Biochemist: The target is the bacterial UPF0102 protein A2834_03120, with this sequence: MPQTEKQKTGNLGEELTASFLEGKGYKIIERNYRKKWGEIDIVAELDGVLHFVEVKALTVRPSYAKASEGKDEYLPEANIRLWKKQRLSRAIRTYLLDRKMPDETDFQIDIAAVFLDFGRKKARIRMLENVILDT

The starting minibinder is: SRYRLVVEYDKEENETELTLIDLDRPPDDPFSRVTYIVDGEVNEAEIKLLKKFAKKFLKFLKENAEDYGKKNQ

In silico complex, binder last:
């Protein structure tokens, strides 16, 4: 069954992120944890801390590419909206219960923004670490 | 294929650029190279893992080359 282009770019973004995390010494615990009410793209561990990683892959267009190649703050799709924060929070709570993790489990939430420039055959990853979920 | 990995750290931008070059392809072949950019410096363990991914990225581009040619809307 052929995948859609959005599915293909999302899968590539997740593979990029997993490889990046492994290169930084993370242990990948799980990928694609899904429930009806939310999902977690990657669950990883570094130094005894769980990291719940949301992957946002963006295909860079020619006119947009120059801004993305700078190390700038142009990460609009990397921002988590309120409703998405609530879904992610529910998924994390479900994960901790499903895996019988202690109530005091130390974790943080990270966003991996992956910029894919297929025309220039370039990929960039930027991590936004320790995002705070206020509910 | 034989590959060369070029690693360049840009101190001004604080980012590392990894370029994987397929030495068994002509230099003007559209699939002769790919580039991967990460923030900060990378160590040798990271380079080794990122090289493996760069090969996957190149494979992805080859397998989806027709699809990118069709996406012009």
């Amino acid at each position: 069954m052929p995948q859609t282009e959005k599915q293909k770019t999302g899968n590539l973004g997740e593979e990029l992120t997993a490889s990046f995390l492994e290169g930084k010494g993370y242990k990948i615990i799980e990928r694609n944890y899904r429930k009806k009410w939310g999902e977690i793209d990657i669950v990883a561990e570094l130094d005894g801390v769980l990291h719940f990683v949301e992957v946002k892959a963006l295909t860079v267009r020619p006119s947009y590419a120059k801004a993305s190649e700078g190390k700038d703050e142009y990460l609009p799709e990397a921002n988590i909206r309120l409703w998405k924060k609530q879904r992610l929070s529910r998924a994390i709570r479900t994960y901790l219960l499903d895996r019988k993790m202690p109530d005091e489990t130390d974790f943080q939430i990270d966003i991996a923004a992956v910029f894919l420039d297929f025309g220039r055959k370039k990929a960039r990853i930027r991590m936004l670490e320790n995002v705070i979920l206020d509910t | 294929s034989r590959y060369r990995l070029v690693v360049e750290y840009d101190k001004e931008e604080n980012e590392t650029e990894l370029t994987l070059i397929d030495l068994d392809r002509p230099p003007d072949d559209p699939f002769s190279r790919v580039t991967y950019i990460v923030d900060g410096e990378v160590n040798e363990a990271e380079i080794k893992l990122l090289k493996k991914f760069a090969k996957k990225f190149l494979k992805f581009l080859k397998e989806n080359a027709e699809d990118y040619g069709k996406k012009n809307q």

Structural biologist: Every structure and every shift in binding here comes from computation, not measurement.

Biochemist: The first candidate edits the binder with Glu13→Asp/Val34→Leu/Val38→Lys. Val38 rests against the target's Phe20 and Ile125, while Glu13 and Val34 only graze its Lys71 and Lys121, respectively. Is this bad news for binding?

Structural biologist: Yes, predicted binding is far worse, with no reliable placement of the binder. The likeliest cause is lysine bringing a charge onto a hydrophobic patch, though the edits aren't separated. The start remains our reference, the best design so far.

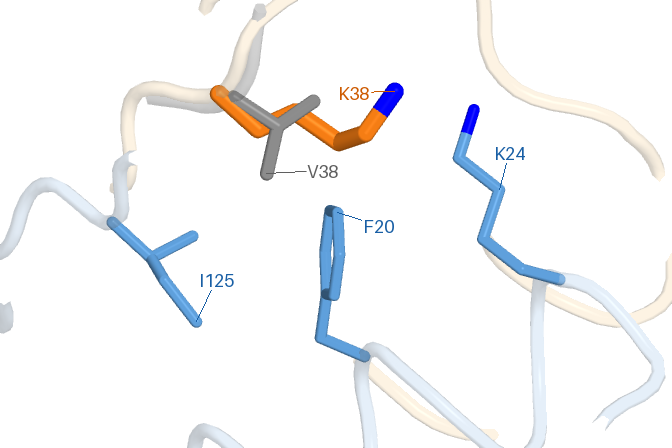
Val38→Lys is shown with the old side chain in gray, the new one in orange, and target Phe20, Lys24 and Ile125 in blue. In every panel, a dashed line is a polar contact in that particular model; the text counts only contacts that most of the models share.

Biochemist: Binder Asp39, on the third strand, forms a salt bridge with target Arg126, and Ala45, on the binder's helix, has no steady partner. Is binding better or worse after Asp39→Pro/Ala45→Arg?

Structural biologist: Far better, by prediction, so this becomes the reference. Pro39 lies against target Phe20 and Ile125, and Arg45 hydrogen-bonds to the backbone of target Glu22 and Gly23. Together these seem to outweigh losing the Arg126 bridge, along with binder Asp67's bridge to target Lys8 and binder Tyr36's packing against target Leu16 and Ile125.

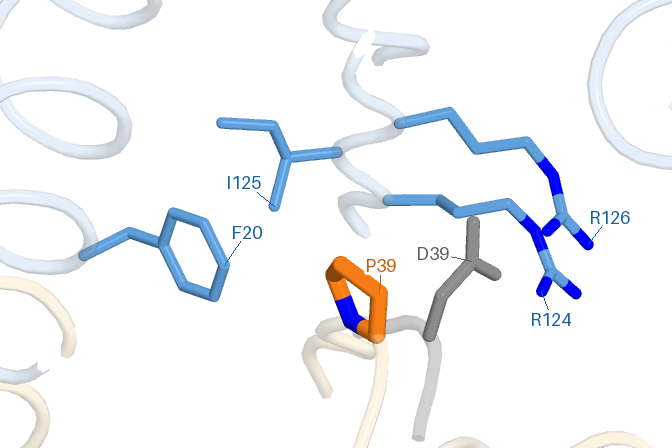
Asp39→Pro is shown with target Phe20, Arg124, Ile125 and Arg126.

Biochemist: Along that helix, Arg45 makes those backbone bonds, Glu46 meets target Gly23 and pairs with Lys24, and Phe53 covers target Leu12, Glu15 and Leu16. Would Arg45→Leu/Glu46→Tyr/Phe53→Asp bind any differently from the reference?

Structural biologist: Yes, far more weakly in the prediction, which yields no trustworthy complex, so we drop it. Leucine's side chain cannot hydrogen-bond, tyrosine cannot replace a salt bridge, and aspartate suits a pair of leucines poorly. Any of these could contribute.

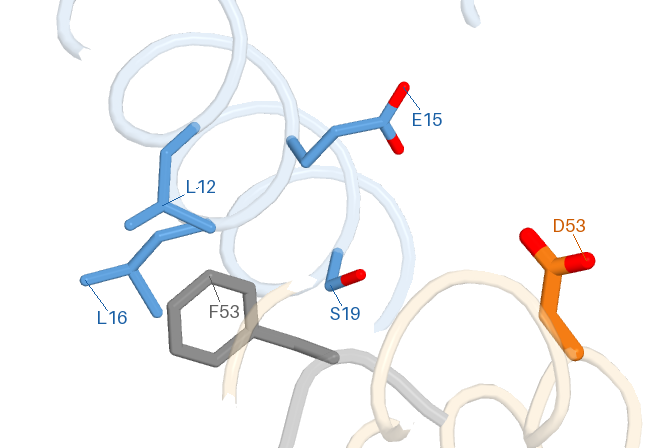
Phe53→Asp is overlaid on the reference pose beside target Leu12, Glu15, Leu16 and Ser19.

Biochemist: The binder's own Glu15 pairs with target Arg124, Val34 brushes target Lys121, and Tyr36 sits on target Ala123. Does Glu15→Ala/Val34→Met/Tyr36→Arg hurt binding?

Structural biologist: Yes, modelled binding is far worse and the binder's position is uncertain, so the reference stands. I suspect Arg36, which would put a charge near the target's nonpolar Leu16 and Ala123, but it isn't tried alone.

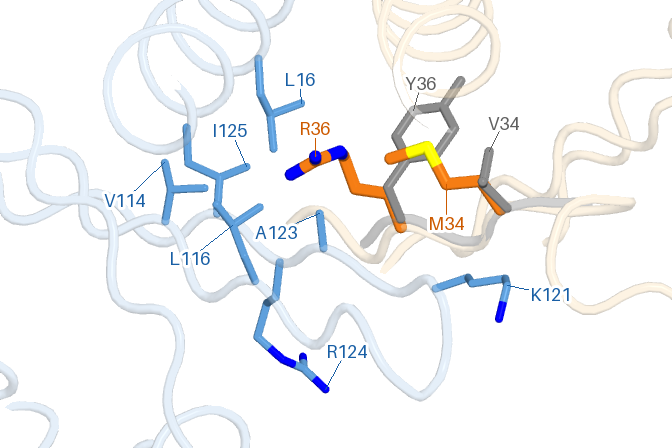
Tyr36→Arg/Val34→Met is overlaid on the reference pose near target Leu16, Lys121, Ala123 and Ile125.

Biochemist: Binder Thr35 makes backbone hydrogen bonds with target Lys121 and Ala123 and leans on Lys122. Tyr36 touches target Ala123, and Phe60 meets target Lys8, Leu12 and Phe118. Would Thr35→Asp/Tyr36→Phe/Phe60→Trp bind better or worse?

Structural biologist: Better, as computed, and all three edits carry forward. Asp35 and Trp60 keep the same partners, while Phe36 adds target Leu16. Shedding the hydroxyl may help the ring settle on that nonpolar surface, but the gain belongs to the set.

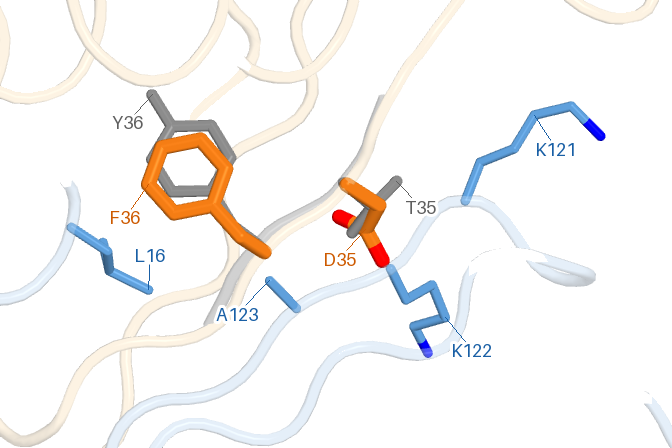
Thr35→Asp/Tyr36→Phe is shown with target Leu16, Lys121, Lys122 and Ala123.

Biochemist: Binder Glu15 bridges to target Arg124, and Arg33 hardly reaches target Lys121. Does Glu15→Asp/Arg33→Ala make any difference?

Structural biologist: No, essentially none to predicted binding, and we keep the reference. The shorter Asp15 still reaches Arg124, and Ala33 stays at the margin of Lys121, so apparently little is given up.

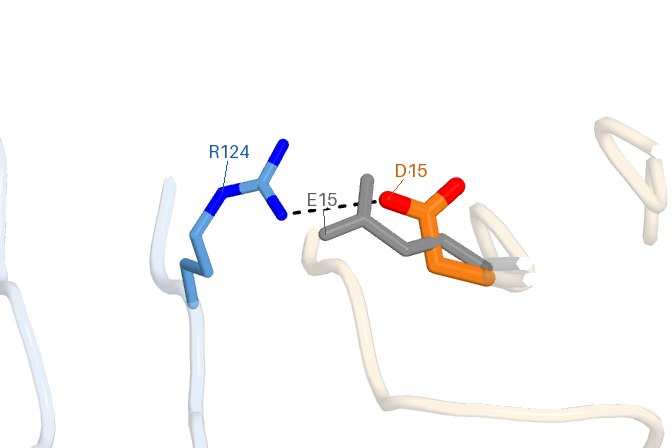
Glu15→Asp is shown beside target Arg124.

Biochemist: Binder Asp35 pairs with the target's backbone, Phe36 contacts target Leu16 and Ala123, and Phe57 nestles among target Leu12, Phe118, Lys121, Lys122 and Ala123. Is Asp35→Pro/Phe36→Trp/Phe57→Ile bad news?

Structural biologist: Yes, expected binding is far worse, with no dependable bound arrangement, and nothing carries forward. Proline lacks the backbone NH used in strand pairing, tryptophan may crowd its site, and isoleucine may underfill the space left by Phe57. I can't apportion the blame.

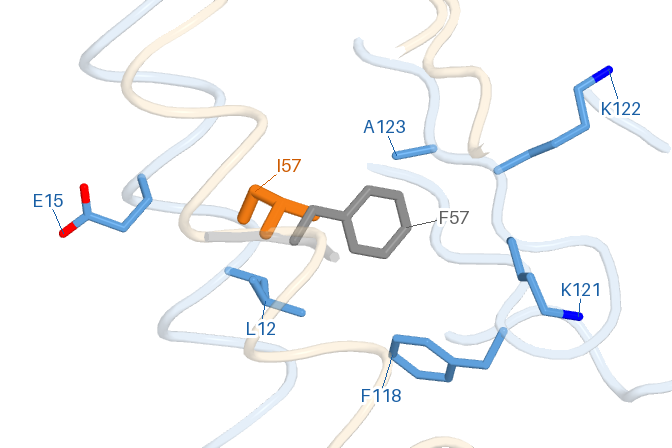
Phe57→Ile is overlaid on the reference pose among target Leu12, Phe118, Lys121, Lys122 and Ala123.

Biochemist: Binder Pro39 lies on target Phe20 and Ile125, and Lys56 forms a salt bridge with target Glu15. Better or worse after Pro39→Ile/Lys56→Arg?

Structural biologist: Far worse, the prediction says, so the reference holds. No convincing complex emerges, and the old contacts don't explain why, since one position stays nonpolar and the other positive. Proline's compact ring or constrained backbone may matter, but I can't clear arginine.

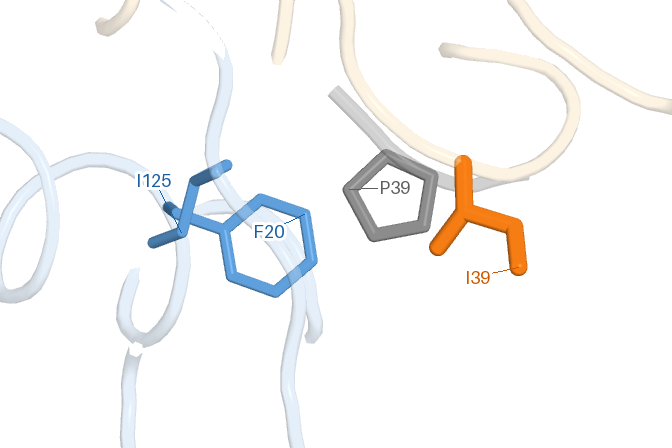
Pro39→Ile is shown against target Phe20 and Ile125.

Biochemist: Binder Arg33 skims target Lys121, Asp35 pairs with the target strand, and Arg45 bonds to the backbone of target Glu22. Would Arg33→Lys/Asp35→Thr/Arg45→Asn bind any differently?

Structural biologist: No, computed binding is about the same, leaving the reference in place. Lys33 and Thr35 preserve the old contacts, Asn45 has no steady partner, and binder Glu15 gains a bridge to target Arg126. Either Arg45's bond is worth little or its loss is offset.

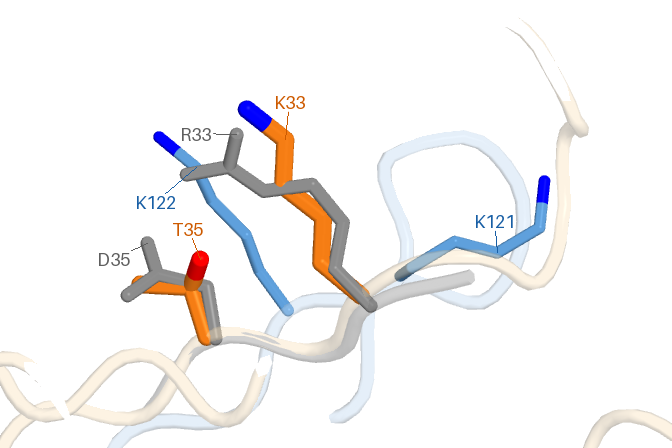
Asp35→Thr/Arg33→Lys is shown with target Lys121 and Lys122.

Biochemist: Binder Phe36 touches target Leu16 and Ala123, Leu49 touches target Glu22, and Trp60 meets target Lys8, Leu12 and Phe118. Is Phe36→Val/Leu49→Tyr/Trp60→Phe bad news for binding?

Structural biologist: No, it's good news: predicted binding improves, making this the reference. Tyr49 spreads across target Ser19, Glu22 and Gly23, Phe60 keeps tryptophan's partners, and Val36 only grazes Leu16 and Ala123. Binder Arg45 gains packing with target Gly23, as does Phe53 with target Ala123, while binder Glu41 and Leu50 lose target Lys24 and Ser19, respectively. Broader coverage of the target helix may help, though no edit is isolated.

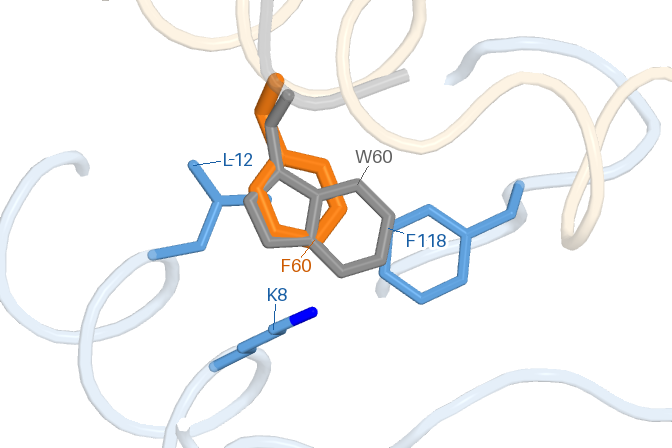
Trp60→Phe is shown with target Lys8, Leu12 and Phe118.

Biochemist: Binder Ile37 makes backbone bonds with target Ala123 and Ile125 and lies against Lys122 and Arg124. Lys56 pairs with target Glu15, and Tyr68 touches target Phe118. Is binding better or worse after Ile37→Met/Lys56→Glu/Tyr68→Gly?

Structural biologist: Neither, it's predicted to be similar, so the reference stays. Met37 retains isoleucine's contacts, Glu56 faces a like charge, and Gly68 lets go of Phe118. That salt bridge and the tyrosine contact therefore look dispensable.

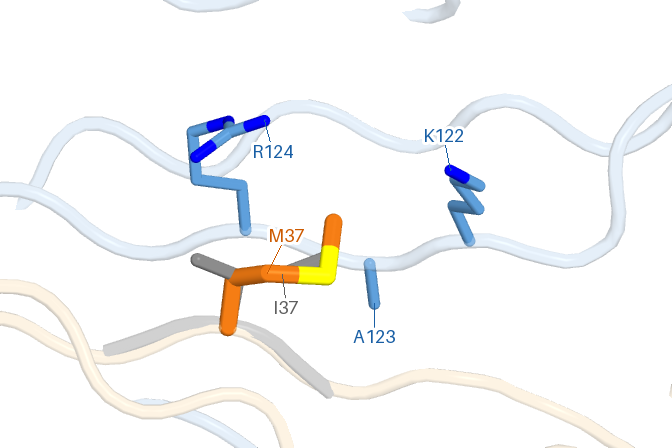
Ile37→Met is shown with target Lys122, Ala123 and Arg124.

Biochemist: Binder Pro30, in a loop, brushes target Lys121, Asp35 pairs with the target strand, and Tyr49 covers target Ser19, Glu22 and Gly23. Would Pro30→Asp/Asp35→Thr/Tyr49→His change binding?

Structural biologist: Not appreciably in the model, and we retain the reference. His49 covers the same residues, suggesting another flat ring can serve, and Asp30 remains marginal. Thr35 keeps the backbone bonds, although target Lys122 loses its packing with binder positions 35 and 37 and its salt bridge with binder Glu17.

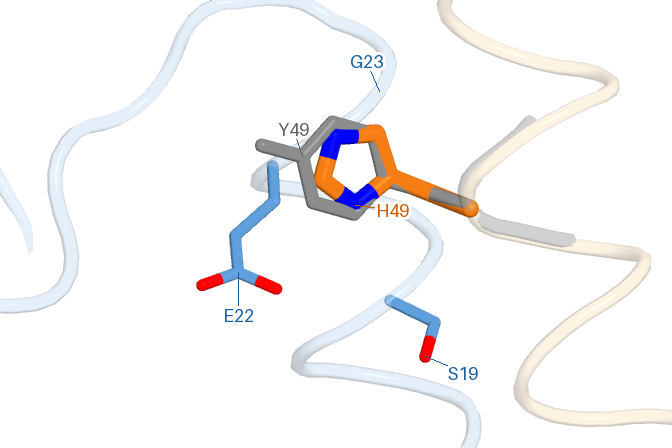
Tyr49→His is shown over target Ser19, Glu22 and Gly23.

Biochemist: Binder Asp35 leans on target Lys122, and Phe60 contacts target Lys8, Leu12 and Phe118. Does Asp35→Trp/Phe60→Ile harm binding?

Structural biologist: It's predicted to neither harm nor help, so it isn't adopted. Trp35 keeps the strand pairing and rests on target Lys121 and Lys122. Ile60 reaches only Leu12, and binder Tyr68 loses Phe118. Both sites may be tolerant, or a gain may cancel a loss.

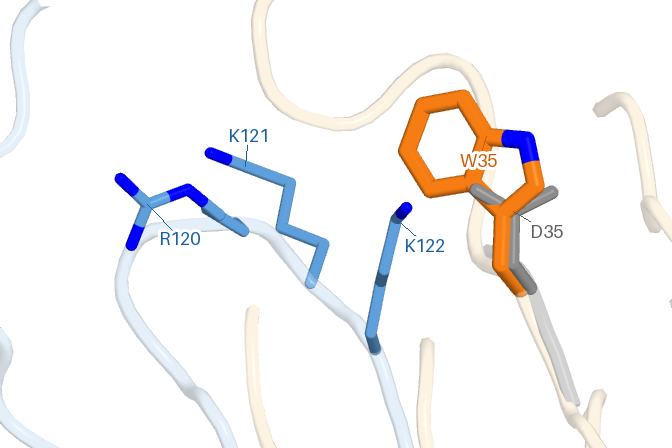
Asp35→Trp is shown with target Arg120, Lys121 and Lys122.

Biochemist: Binder Glu13 now forms a salt bridge with target Lys71, Asp35 pairs with the target strand, and Lys51 has no steady target contact. Better or worse with Glu13→Leu/Asp35→Thr/Lys51→Leu?

Structural biologist: Neither, expected binding is similar, and the reference is unchanged. Neither leucine engages the target, and Thr35 holds the backbone bonds while the same Lys122 contacts disappear. The bridge from the binder's loop seems to add little.

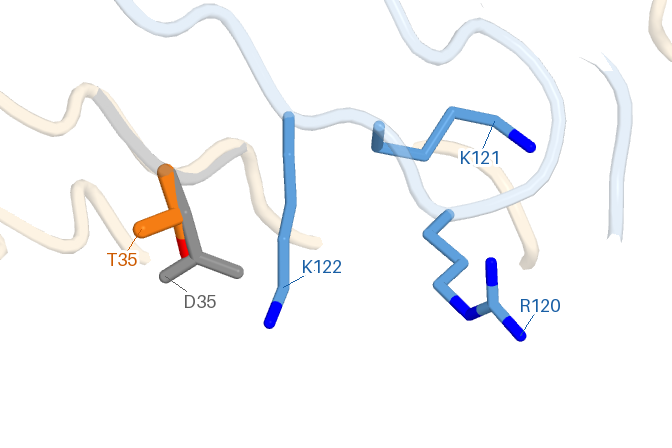
Asp35→Thr is shown beside target Arg120, Lys121 and Lys122.

Biochemist: Binder Tyr9 has no steady target partner, Asp35 pairs as before, and Arg45 bonds to target Glu22's backbone and touches Gly23. Would Tyr9→Phe/Asp35→Thr/Arg45→Asn bind differently from the reference?

Structural biologist: No, it's computed to bind much the same, so we leave it. Phe9 stays off the interface, Asn45 bonds to Gly23's backbone, and Thr35 keeps the pairing, again without those Lys122 contacts. Arginine appears optional at 45.

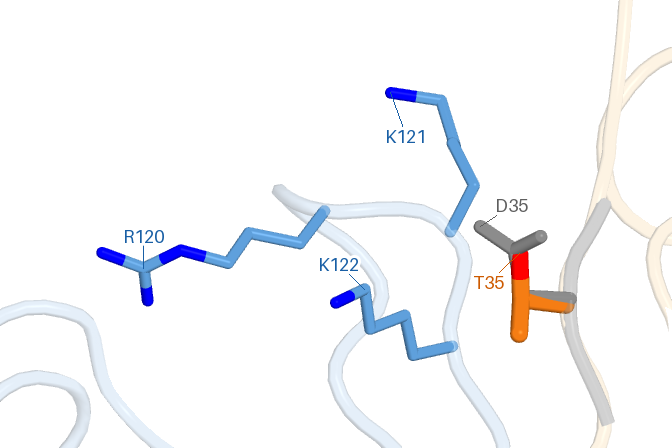
Asp35→Thr is shown near target Arg120, Lys121 and Lys122.

Biochemist: Binder Glu15 bridges to target Arg124 and Arg126, Asp35 lies along the target strand, and Tyr68 touches target Phe118. Is Glu15→Arg/Asp35→Ile/Tyr68→Phe bad news?

Structural biologist: No, neither good nor bad by prediction, and the reference stands. Ile35 and Phe68 keep their predecessors' contacts, while Arg15 sits near the like-charged Arg124. Binder Glu17 and Ile37 lose target Lys122, and the binder's Lys71 gains a bridge to target Glu5. Water may screen these charges enough to make reshuffling them cheap.

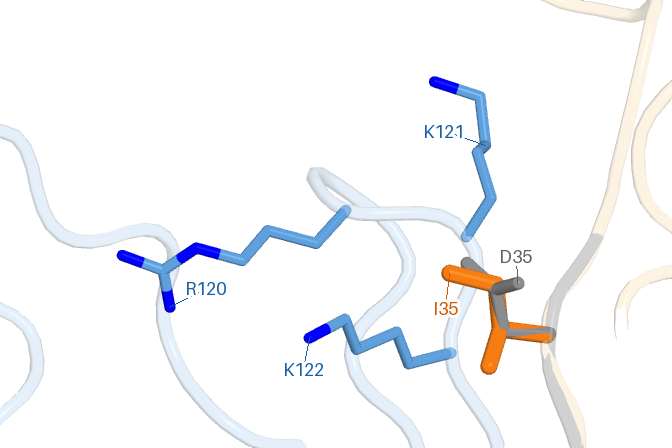
Asp35→Ile is shown with target Arg120, Lys121 and Lys122.

Biochemist: Binder Val36 grazes target Leu16 and Ala123, Lys56 pairs with target Glu15, and Phe57 sits among target Leu12, Phe118 and Lys121 through Ala123. Better or worse after Val36→Asp/Lys56→Arg/Phe57→Asp?

Structural biologist: Far worse in the prediction, with no credible bound position, so these edits are discarded. Both aspartates would have to shed water against largely nonpolar surfaces, and a well-surrounded ring is lost. That is the probable cause, though Arg56 may contribute.

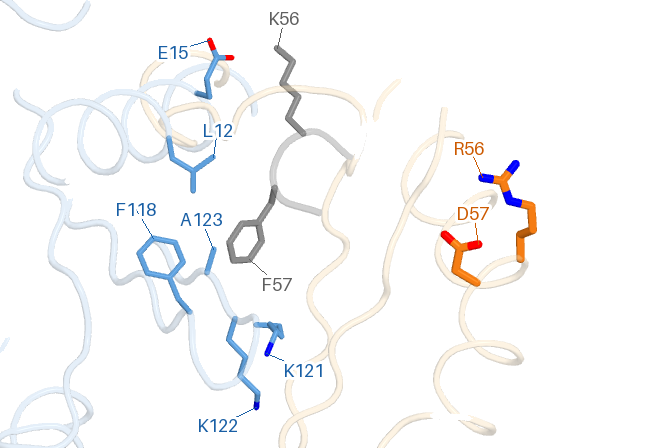
Phe57→Asp/Lys56→Arg is overlaid on the reference pose near target Leu12, Glu15, Phe118 and Ala123.

Biochemist: Which candidate ranks best overall?

Structural biologist: The one produced by Phe36→Val/Leu49→Tyr/Trp60→Phe. It is predicted to bind far better than the start, from which it differs by Thr35→Asp/Tyr36→Val/Asp39→Pro/Ala45→Arg/Leu49→Tyr, and its interface is modelled with confidence.

Its sequence is: SRYRLVVEYDKEENETELTLIDLDRPPDDPFSRVDVIVPGEVNEREIKYLKKFAKKFLKFLKENAEDYGKKNQ

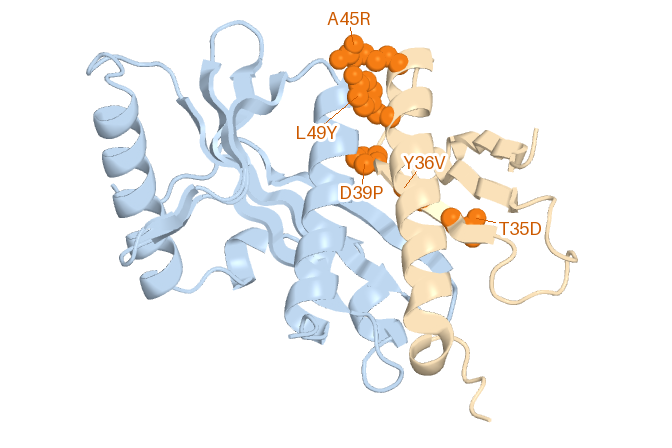
The whole complex shows the target in pale blue and the binder in pale orange, with side chains that differ from the start as orange spheres.

Biochemist: What does this target want from a binder?

Structural biologist: The predictions favor a strand that pairs with the target's strand, beside a helix that covers its hydrophobic surface. Binder positions 35 and 37 supply backbone bonds to target Lys121, Ala123 and Ile125, which probably explains their freedom: aspartate, threonine, tryptophan or isoleucine serves at 35, and isoleucine or methionine at 37. Binder Val38 and Pro39 suit the patch formed by target Phe20 and Ile125, while 36 favors an uncharged residue such as valine or phenylalanine.

On the binder's helix, the predictions favor Phe53 and Phe57 against target Leu12, Leu16, Phe118 and Ala123, with a hydrophobic residue at 60. Near target Ser19 through Lys24, the leading candidates have tyrosine or histidine at 49, a hydrogen-bond donor at 45 and glutamate at 46. The salt bridges from binder positions 13, 15 and 17 look negotiable.

Because the edits come in groups, the warnings are inferences. The predictions argue for caution with tryptophan at 36, isoleucine at 39 or 57, and arginine at 56. Above all, they favor keeping proline out of position 35 and charge away from 36, 38, 53 and 57.